Side-chain swaps in a nanobody against Gp157

The target is Gp157, possibly a single domain of it: MNVKCIRFLSAENIVADLVEETDDYITIRDAIVAMPIEDGSKVGFAPFAPLQDPNESELTIPKSMVMYITKVAPNLEEQYNSMFQRIVAPNKKIIV

The starting nanobody, numbered sequentially along its chain: QVQLQESGGGLVQAGGSLRLSCAASGSVLRILAMGWYRQAPGKEREQVAGIVGKSLTRYADSVKGRFTISRDNDTVYLQMNSLKPEDTAVYYCAASNFVVDWFTIGDPYWGQGTQVTVSS

Predicted structure:
């Protein structure tokens, strides 16, 4: 998984799993919009594609619509991953 | 016109268990979050547990370790173990496509409630 913050030229701020990036498009999964609320003191979240078929999770976006893609903070990534039940590599200790 | 149907309430002795369920229907928009709230007579409604997406969960301090929220599509469950008389309340299901600060269910649709009574 590859969780990113994505800002579109239409000004949406997205948290999503970046599944694929080519020269022409990106494919994102489980995209949520982040919105500042209460004068920026809180953040609201909603599905980016709220009418999408519930059995589908991917969107293909023209790269020309993307302002930037950047890393998310580890705490934000952890909460996002918990929301979507992604498999996280186990932290195994080898006991000798 | 989202409709929420709760079930599973009832009368139980202290130390007992109950499992609540709530199915949402009629939503055109994807439901991002579901949760359980409760209200005892003369008290404010409080969040008991919430689930955002598939597995991002939060619990009130008073129920941590005793209650477990889970979700299967647009059906949410609350497993209530080690019940205490202070858990007596009407329990309400909530659903929304909007959350605040990851955990607070924003602008919820509400069920009609189910009574949970825990006797000493």
């Amino acid at each position: 998984m590859n969780v990113k913050c994505i800002r579109f030229l239409s000004a949406e701020n997205i948290v999503a799993d970046l599944v694929e990036e080519t020269d022409d498009y990106i494919t994102i999964r489980d995209a949520i919009v982040a919105m500042p609320i209460e004068d920026g003191s809180k953040v609201g979240f909603a599905p980016f594609a709220p009418l999408q078929d519930p059995n589908e999770s991917e969107l293909t976006i023209p790269k020309s619509m993307v302002m930037y893609i950047t890393k998310v903070a580890p705490n934000l990534e952890e909460q996002y991953n918990s929301m979507f039940q992604r498999i996280v590599a186990p932290n195994k200790k080898i006991i000798v | 016109q989202v409709q929420l149907q709760e079930s599973g309430g009832g009368l139980v002795q202290a130390g007992g268990s109950l499992r609540l369920s709530c199915a949402a229907s009629g939503s055109v928009l994807r439901i991002l979050a579901m949760g359980w709230y409760r209200q005892a007579p003369g008290k404010e409604r409080e969040q008991v547990a919430g689930i955002v997406g598939k597995s991002l969960t939060r619990y009130a301090d008073s129920v941590k370790g005793r209650f477990t929220i889970s979700r299967d599509n647009d059906t949410v469950y609350l497993q209530m173990n080690s019940l205490k008389p202070e858990d007596t309340a009407v329990y309400y299901c909530a659903a929304s496509n909007f959350v605040v600060d990851w955990f607070t269910i924003g602008d919820p649709y509400w069920g009609q409630g189910t009574q949970v009574t825990v006797s000493s």

All structures and changes in binding described here come from computation rather than measurement.

1. After L56M, the binder is predicted to show parity in affinity with the starting design, which remains the template, the best design so far. In CDR2, Leu56 lies against the target's helical Ser82 and Met83 and makes a main-chain hydrogen bond with Ser82. Methionine does the same, so either flexible hydrophobic side chain seems to serve.

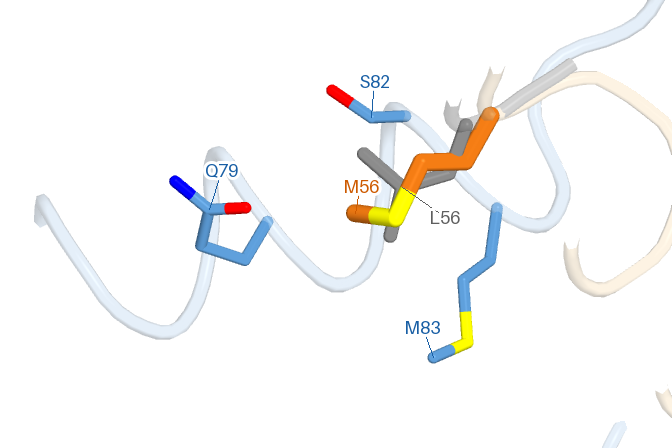
L56M beside target Gln79, Ser82 and Met83, with the old side chain gray, the new one orange and the target's residues blue. These views use one predicted model apiece and draw its polar contacts as dashes; the discussion ignores those that don't recur across predictions.

2. The L29F, W102G variant is predicted to bind less avidly than the template, and is set aside. In CDR1, Phe29 keeps the leucine's contacts with target Pro50 and Leu51. In CDR3, Trp102 rests on a largely hydrophobic patch formed by target Ile32, Phe45, Leu76, Gln79, Tyr80 and Met83, which glycine leaves uncovered. The binder's Arg30 also loses its hydrogen bonds to the backbone of target Asp53 and Glu56. The missing ring is the likelier cause, though this step cannot separate the swaps.

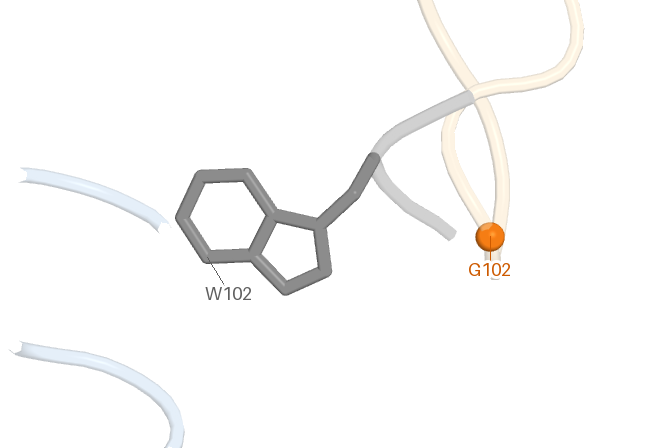
W102G, with the old binder laid onto the new pose and no target residue near enough to draw.

3. Once K54R, S55G and W102F are considered together, binding is expected to increase, and this becomes the template. In CDR2, Arg54 keeps the lysine's main-chain bond with target Met83, adds a salt bridge to target Asp30, and lies against target Phe84 while bonding to its backbone. Gly55 trades the serine's contacts with target Ser82 and Gln85 for a main-chain bond with Met83. Phe102 no longer reaches target Ile32 or Tyr80 but still covers Phe45, Leu76, Gln79 and Met83. A smaller ring appears sufficient, although the gain belongs to the whole set.

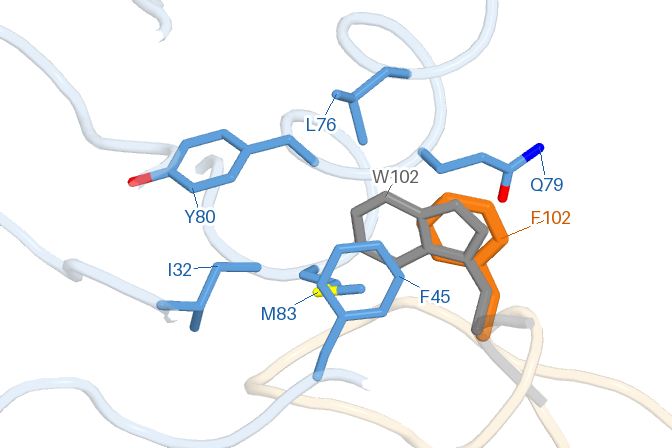
W102F among target Ile32, Phe45, Leu76, Gln79, Tyr80 and Met83.

4. The R30N variant, as modelled, binds less strongly, so the arginine stays. From CDR1, Arg30 lies along target Pro47 and Pro50 and hydrogen-bonds to Gln52 and the backbone of Asp53 and Glu56. Asparagine keeps the main-chain bond with Pro50 and finds the target's Gln52 backbone and Pro54, but loses the proline packing and the bonds to Asp53 and Glu56. It is presumably too short to span this loop.

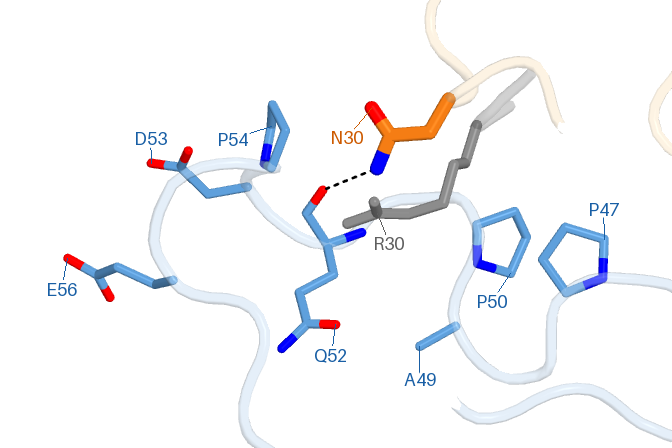
R30N beside target Pro47, Pro50, Gln52, Asp53, Pro54 and Glu56.

5. If we introduce R54K and F102P, what we expect to see is looser binding, and we keep neither. Lys54 still touches target Phe84, but gives up the bond to its backbone and the salt bridge to target Asp30. Pro102 retains only target Phe45 from the patch the phenylalanine covered. Both swaps remove contacts, so either could contribute.

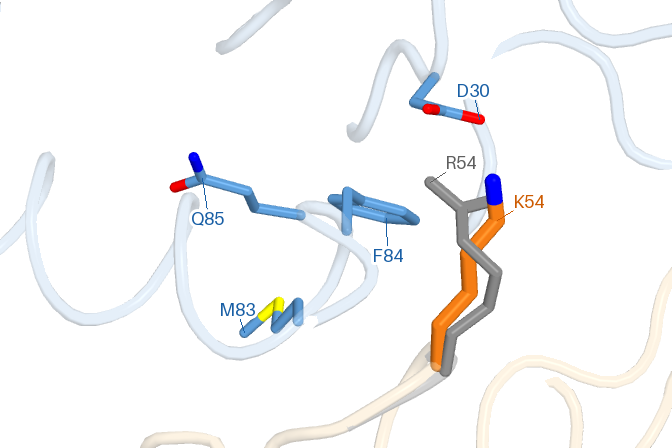
R54K near target Asp30, Met83, Phe84 and Gln85.

6. After V28I and D101G, the binder is predicted to gain affinity, and both swaps enter the template. Residue 28 in CDR1 only grazes target Pro50 and Leu51, before and after. In CDR3, Gly101 loses the aspartate's side-chain contacts with target Lys42 and Val43 but keeps the main-chain bond with Val43. The contacts do not explain the gain. Glycine may let the loop settle more easily against this strand, but the isoleucine could matter too.

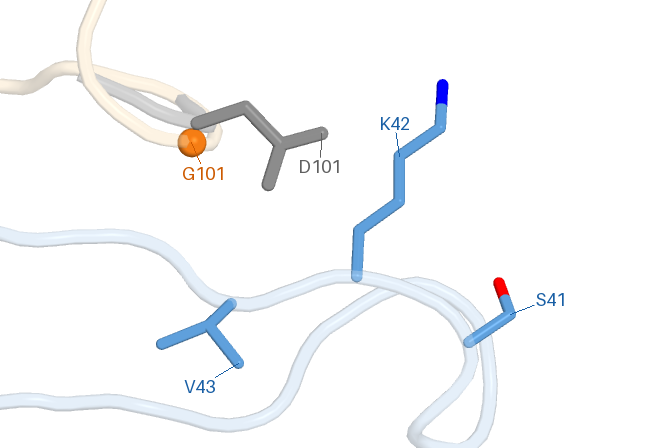
D101G beside target Ser41, Lys42 and Val43.

7. The N97H, F98I variant is expected to bind less avidly, leaving the template unchanged. Both sites are in CDR3. Histidine, like Asn97, only skims target Phe45, Ala46 and Pro47. Phe98 spreads over target Met35, Gly44 and Phe45, whereas isoleucine holds only Met35. A flat ring plausibly suits this surface, where a glycine leaves the strand exposed, better than a short, branched side chain.

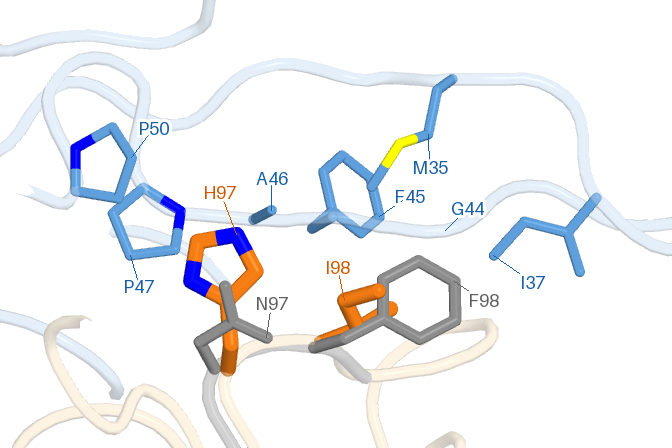
F98I and N97H with target Met35, Ile37, Gly44, Phe45, Ala46 and Pro47.

8. Once N97H is paired with D107N, binding is expected to stay level, and the template stands. His97 again sits at the margin, and CDR3 residue 107 has no lasting contact in either form. The binder's Phe98 slips off target Gly44 at no evident cost. Since histidine is tolerated here, F98I looks the more likely source of the loss in step 7.

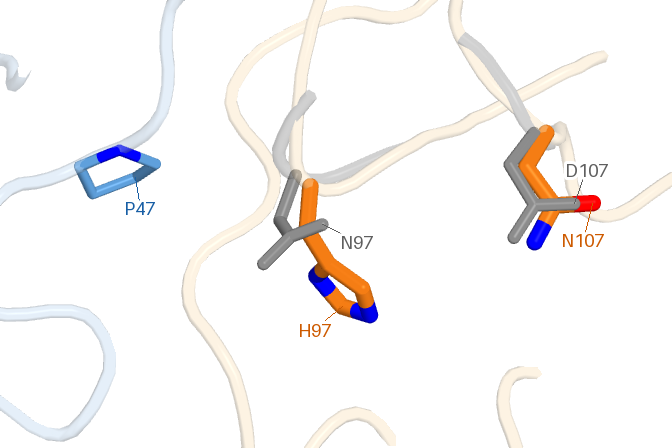
N97H and D107N, with target Pro47 drawn.

9. The R30P variant is computed to bind far less strongly and is dropped. Proline still touches target Pro47 and Pro50, but the main-chain bond with Pro50 and the bonds to target Asp53 and Glu56 disappear. The binder's neighboring Leu29 lets go of target Leu51, and its Leu32 of Ala46 and Pro47. Proline has no amide hydrogen and restricts the backbone, which may explain why it unsettles CDR1 and fares worse than asparagine.

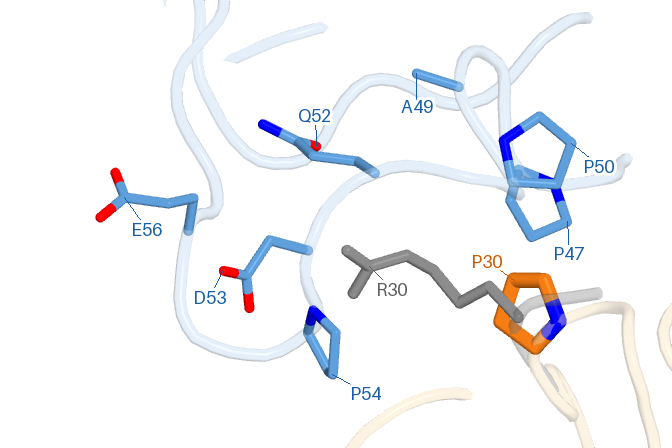
R30P beside target Pro47, Pro50, Gln52, Asp53, Pro54 and Glu56.

10. If we introduce G101W, the prediction is much looser binding, so the glycine stays. Tryptophan preserves the main-chain bond with target Val43 and adds packing against Lys42 and Val43, so the contacts alone do not account for the loss. One possibility is that the loop needs little bulk or an unusual backbone conformation here, and strains to accommodate the ring.

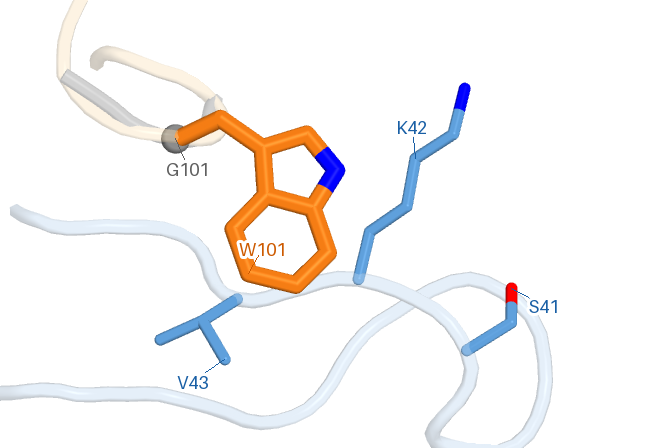
G101W beside target Ser41, Lys42 and Val43.

11. After A33G, N97H and F98I, the binder is predicted to lose affinity, and none is carried forward. CDR1 residue 33 makes no stable contact as alanine or glycine. His97 now rests on target Ala46 and Pro47, but Ile98 has only glancing contact with target Met35, Phe45 and Ala46. As in step 7, the histidine apparently cannot make up for the missing phenylalanine.

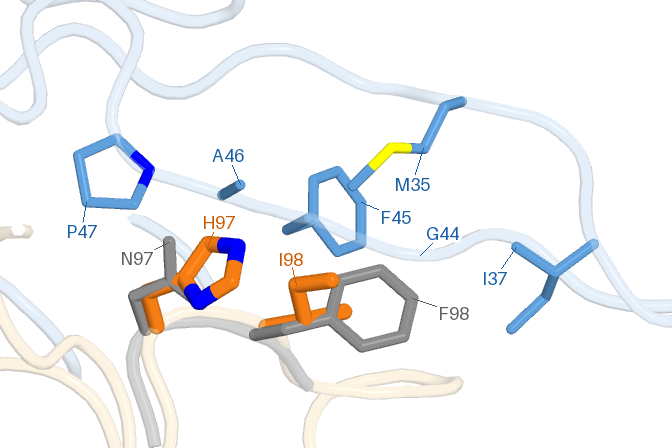
F98I and N97H with target Met35, Ile37, Gly44, Phe45, Ala46 and Pro47.

12. The L32E, V99Y, G101R variant is predicted to bind far less avidly and is discarded. It cannot be placed reliably on the target, so we can reason only from the old contacts. The binder's Leu32 lies on target Phe45, Ala46 and Pro47, a nonpolar surface ill suited to a charge. Val99 sits against Phe45 and pairs with its backbone, where tyrosine may be too large. Arginine adds bulk at 101 and positive charge near target Lys42. Any of these could be responsible.

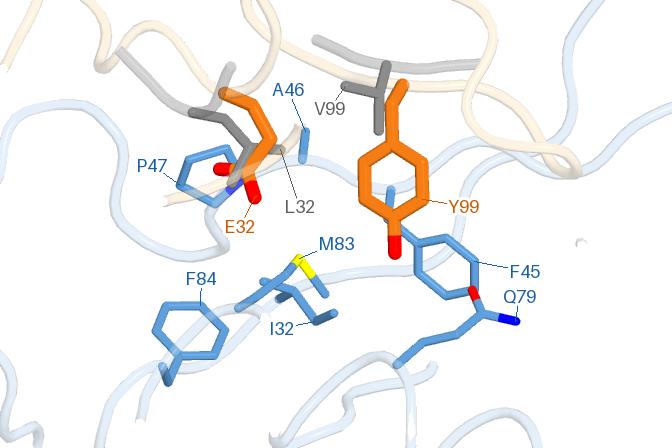
V99Y and L32E with target Ile32, Phe45, Ala46, Pro47, Gln79, Met83 and Phe84.

13. Once N97H and F102P are combined, binding is expected to decrease sharply, and the template is retained. His97 remains peripheral. Pro102 merely brushes target Gln79, abandoning Phe45, Leu76 and Met83. Given the tolerance of histidine in step 8, the proline is the main suspect. Together with steps 2 and 5, this suggests that the patch needs a substantial hydrophobic side chain.

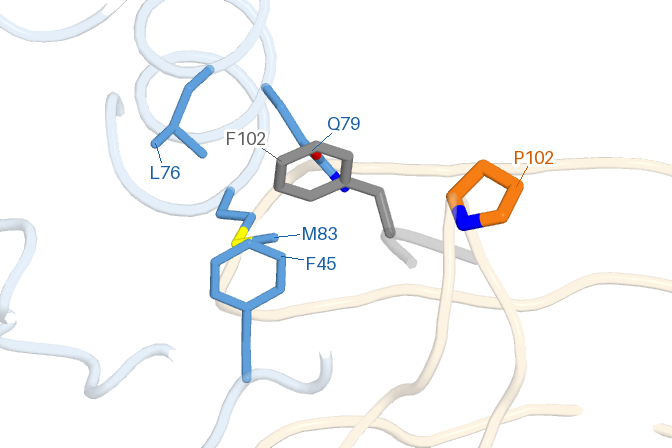
F102P facing target Phe45, Leu76, Gln79 and Met83.

14. The G53F, F103L variant, as modelled, binds far less strongly, and neither swap is kept. No dependable binding pose emerges. In the template, Gly53 of CDR2 just reaches target Met83 and Phe84, and Phe103 of CDR3 just reaches target Gln79. A ring at 53 might crowd the end of the helix, or Phe103 might support its own loop, but such slight contacts cannot settle the matter.

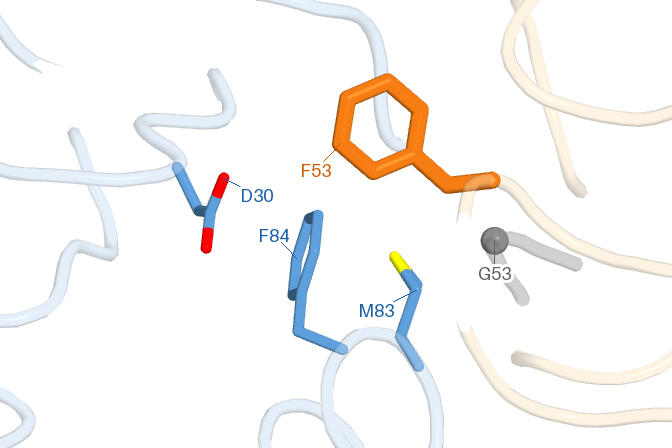
G53F near target Asp30, Met83 and Phe84.

15. If we introduce R54H, what we expect to see is steady binding, so the template keeps its arginine. Histidine retains the main-chain bond with target Met83 while losing the salt bridge to target Asp30 and the contacts with Phe84. The salt bridge therefore seems dispensable, perhaps because solvent competes for it. That cautions against crediting Arg54 for step 3, and points toward F102P in step 5.

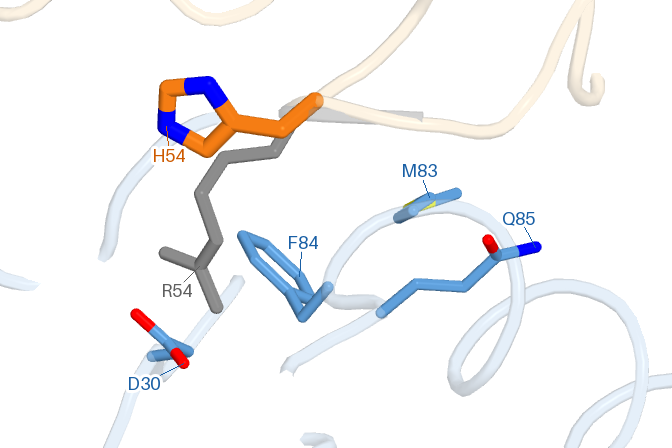
R54H near target Asp30, Met83, Phe84 and Gln85.

16. After N97V, the binder is predicted to show a loss in affinity, and Asn97 stays. Valine skirts target Phe45, Ala46 and Pro47 just as asparagine does, so the contacts offer no explanation. With histidine tolerated, the position may prefer a polar side chain, or one without branching next to the backbone, for the sake of the loop's shape.

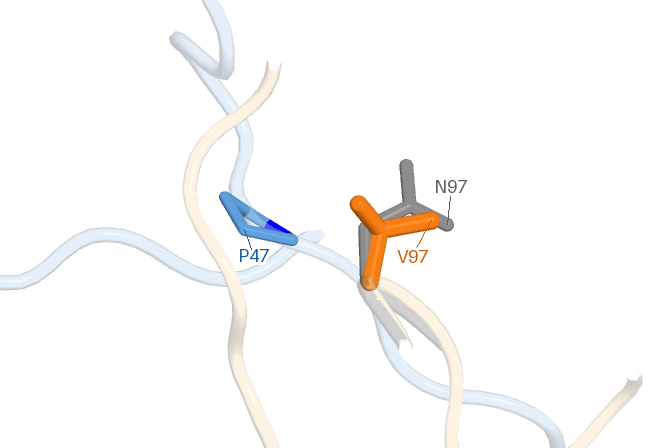
N97V next to target Pro47.

17. The R30L, R54M, L56Y variant is expected to bind far less avidly and goes no further. Leu30 keeps the contacts with target Pro47 and Pro50 and adds target Pro54, but its side chain cannot hydrogen-bond to target Asp53 and Glu56. Met54 keeps only the main-chain bond with target Met83, as histidine did without penalty. Tyr56 reproduces the leucine's contacts with target Gln79, Ser82 and Met83. Steps 4 and 9 make the loss of Arg30 the leading explanation, though the other swaps may add to it.

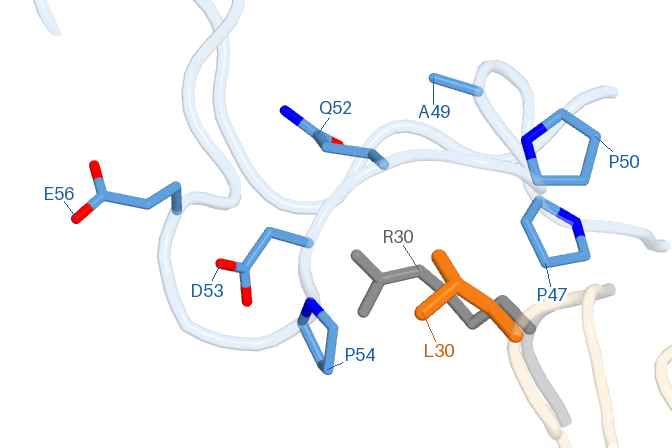
R30L beside target Pro47, Pro50, Gln52, Asp53, Pro54 and Glu56.

18. Once V99F and G101V are considered, binding is expected to fall steeply, and both are rejected. The complex cannot be modelled with confidence. In the template, Val99 and Gly101 pair through their backbones with target Phe45 and Val43, respectively. Enlarging them may keep CDR3 from lying along that strand, consistent with steps 10 and 12, but the effect at 99 is never tested alone.

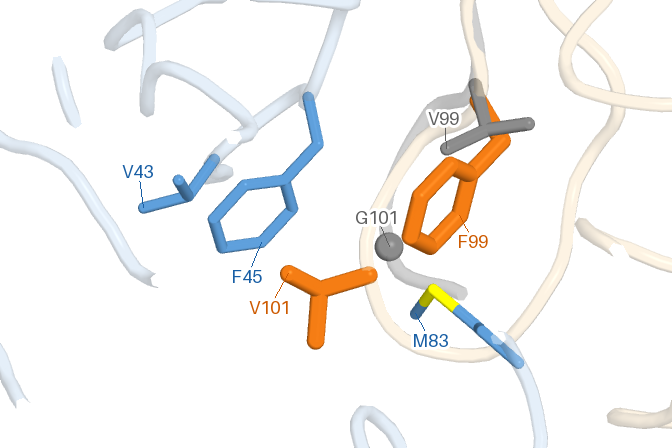
V99F and G101V with target Val43, Phe45 and Met83.

19. The I105L variant is computed to bind more strongly and becomes the template. CDR3 residue 105 has no persistent target contact in either form. Elsewhere, Gly55 gains a main-chain bond with target Ser82, Phe98 shifts from target Gly44 to Ala46, and the binder's Leu32 leaves Ala46. The benefit is presumably indirect, through the way the loops sit, and these small shifts do not clearly explain it.

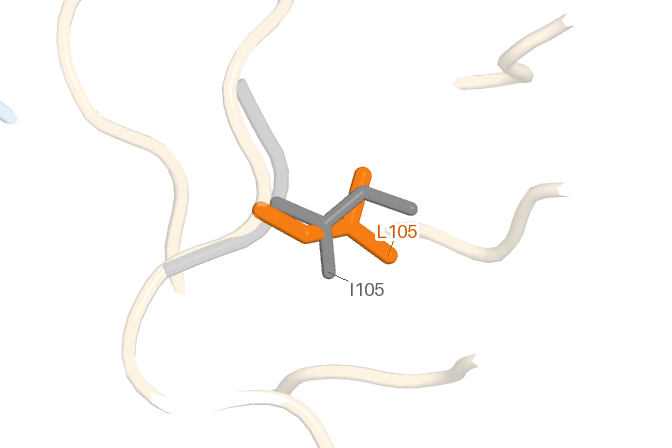
I105L, with no target residue near enough to draw.

The best design overall carries V28I, K54R, S55G, D101G, W102F and I105L. It has a confidently modelled interface and is predicted to bind far better than the starting nanobody.

Its sequence is: QVQLQESGGGLVQAGGSLRLSCAASGSILRILAMGWYRQAPGKEREQVAGIVGRGLTRYADSVKGRFTISRDNDTVYLQMNSLKPEDTAVYYCAASNFVVGFFTLGDPYWGQGTQVTVSS

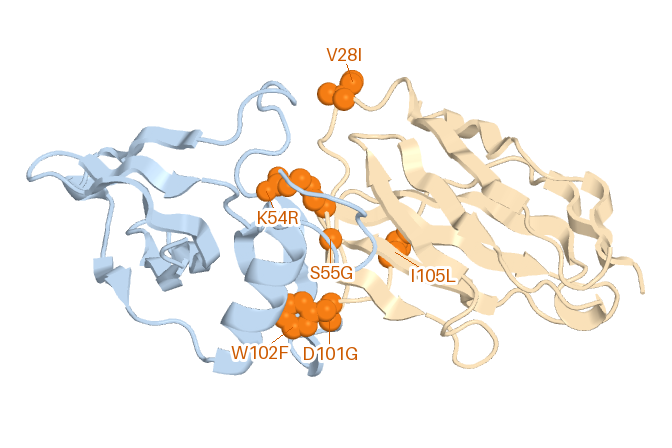
The whole final complex, with the target pale blue, the binder pale orange and side chains that differ from the start as orange spheres.

For this target, the predictions favor a CDR3 that pairs with the strand at Val43 and Phe45, using a compact Val99 and a glycine at 101, while Val100 rests on target Ile37 and Lys42. They favor aromatic rings on either side: Phe98 over target Met35, and Phe102 on the patch around target Phe45, Leu76, Gln79 and Met83. In CDR1, they favor arginine at 30, long enough to cross the target's prolines and donate hydrogen bonds to the loop beyond, with Leu29 and Leu32 on nonpolar surface beside it. CDR2 holds the helix at target Ser82 and Met83 largely through main-chain bonds, accepting arginine or histidine at 54 and leucine or methionine at 56. Away from the main contacts, the predictions prefer leucine to isoleucine at 105 and asparagine to valine at 97.

They argue against replacing Arg30, removing the ring at 98 or 102, and putting bulk at 101. Larger residues at 53 or 99 and a charge at 32 also look risky, although these appear only in combination with other swaps.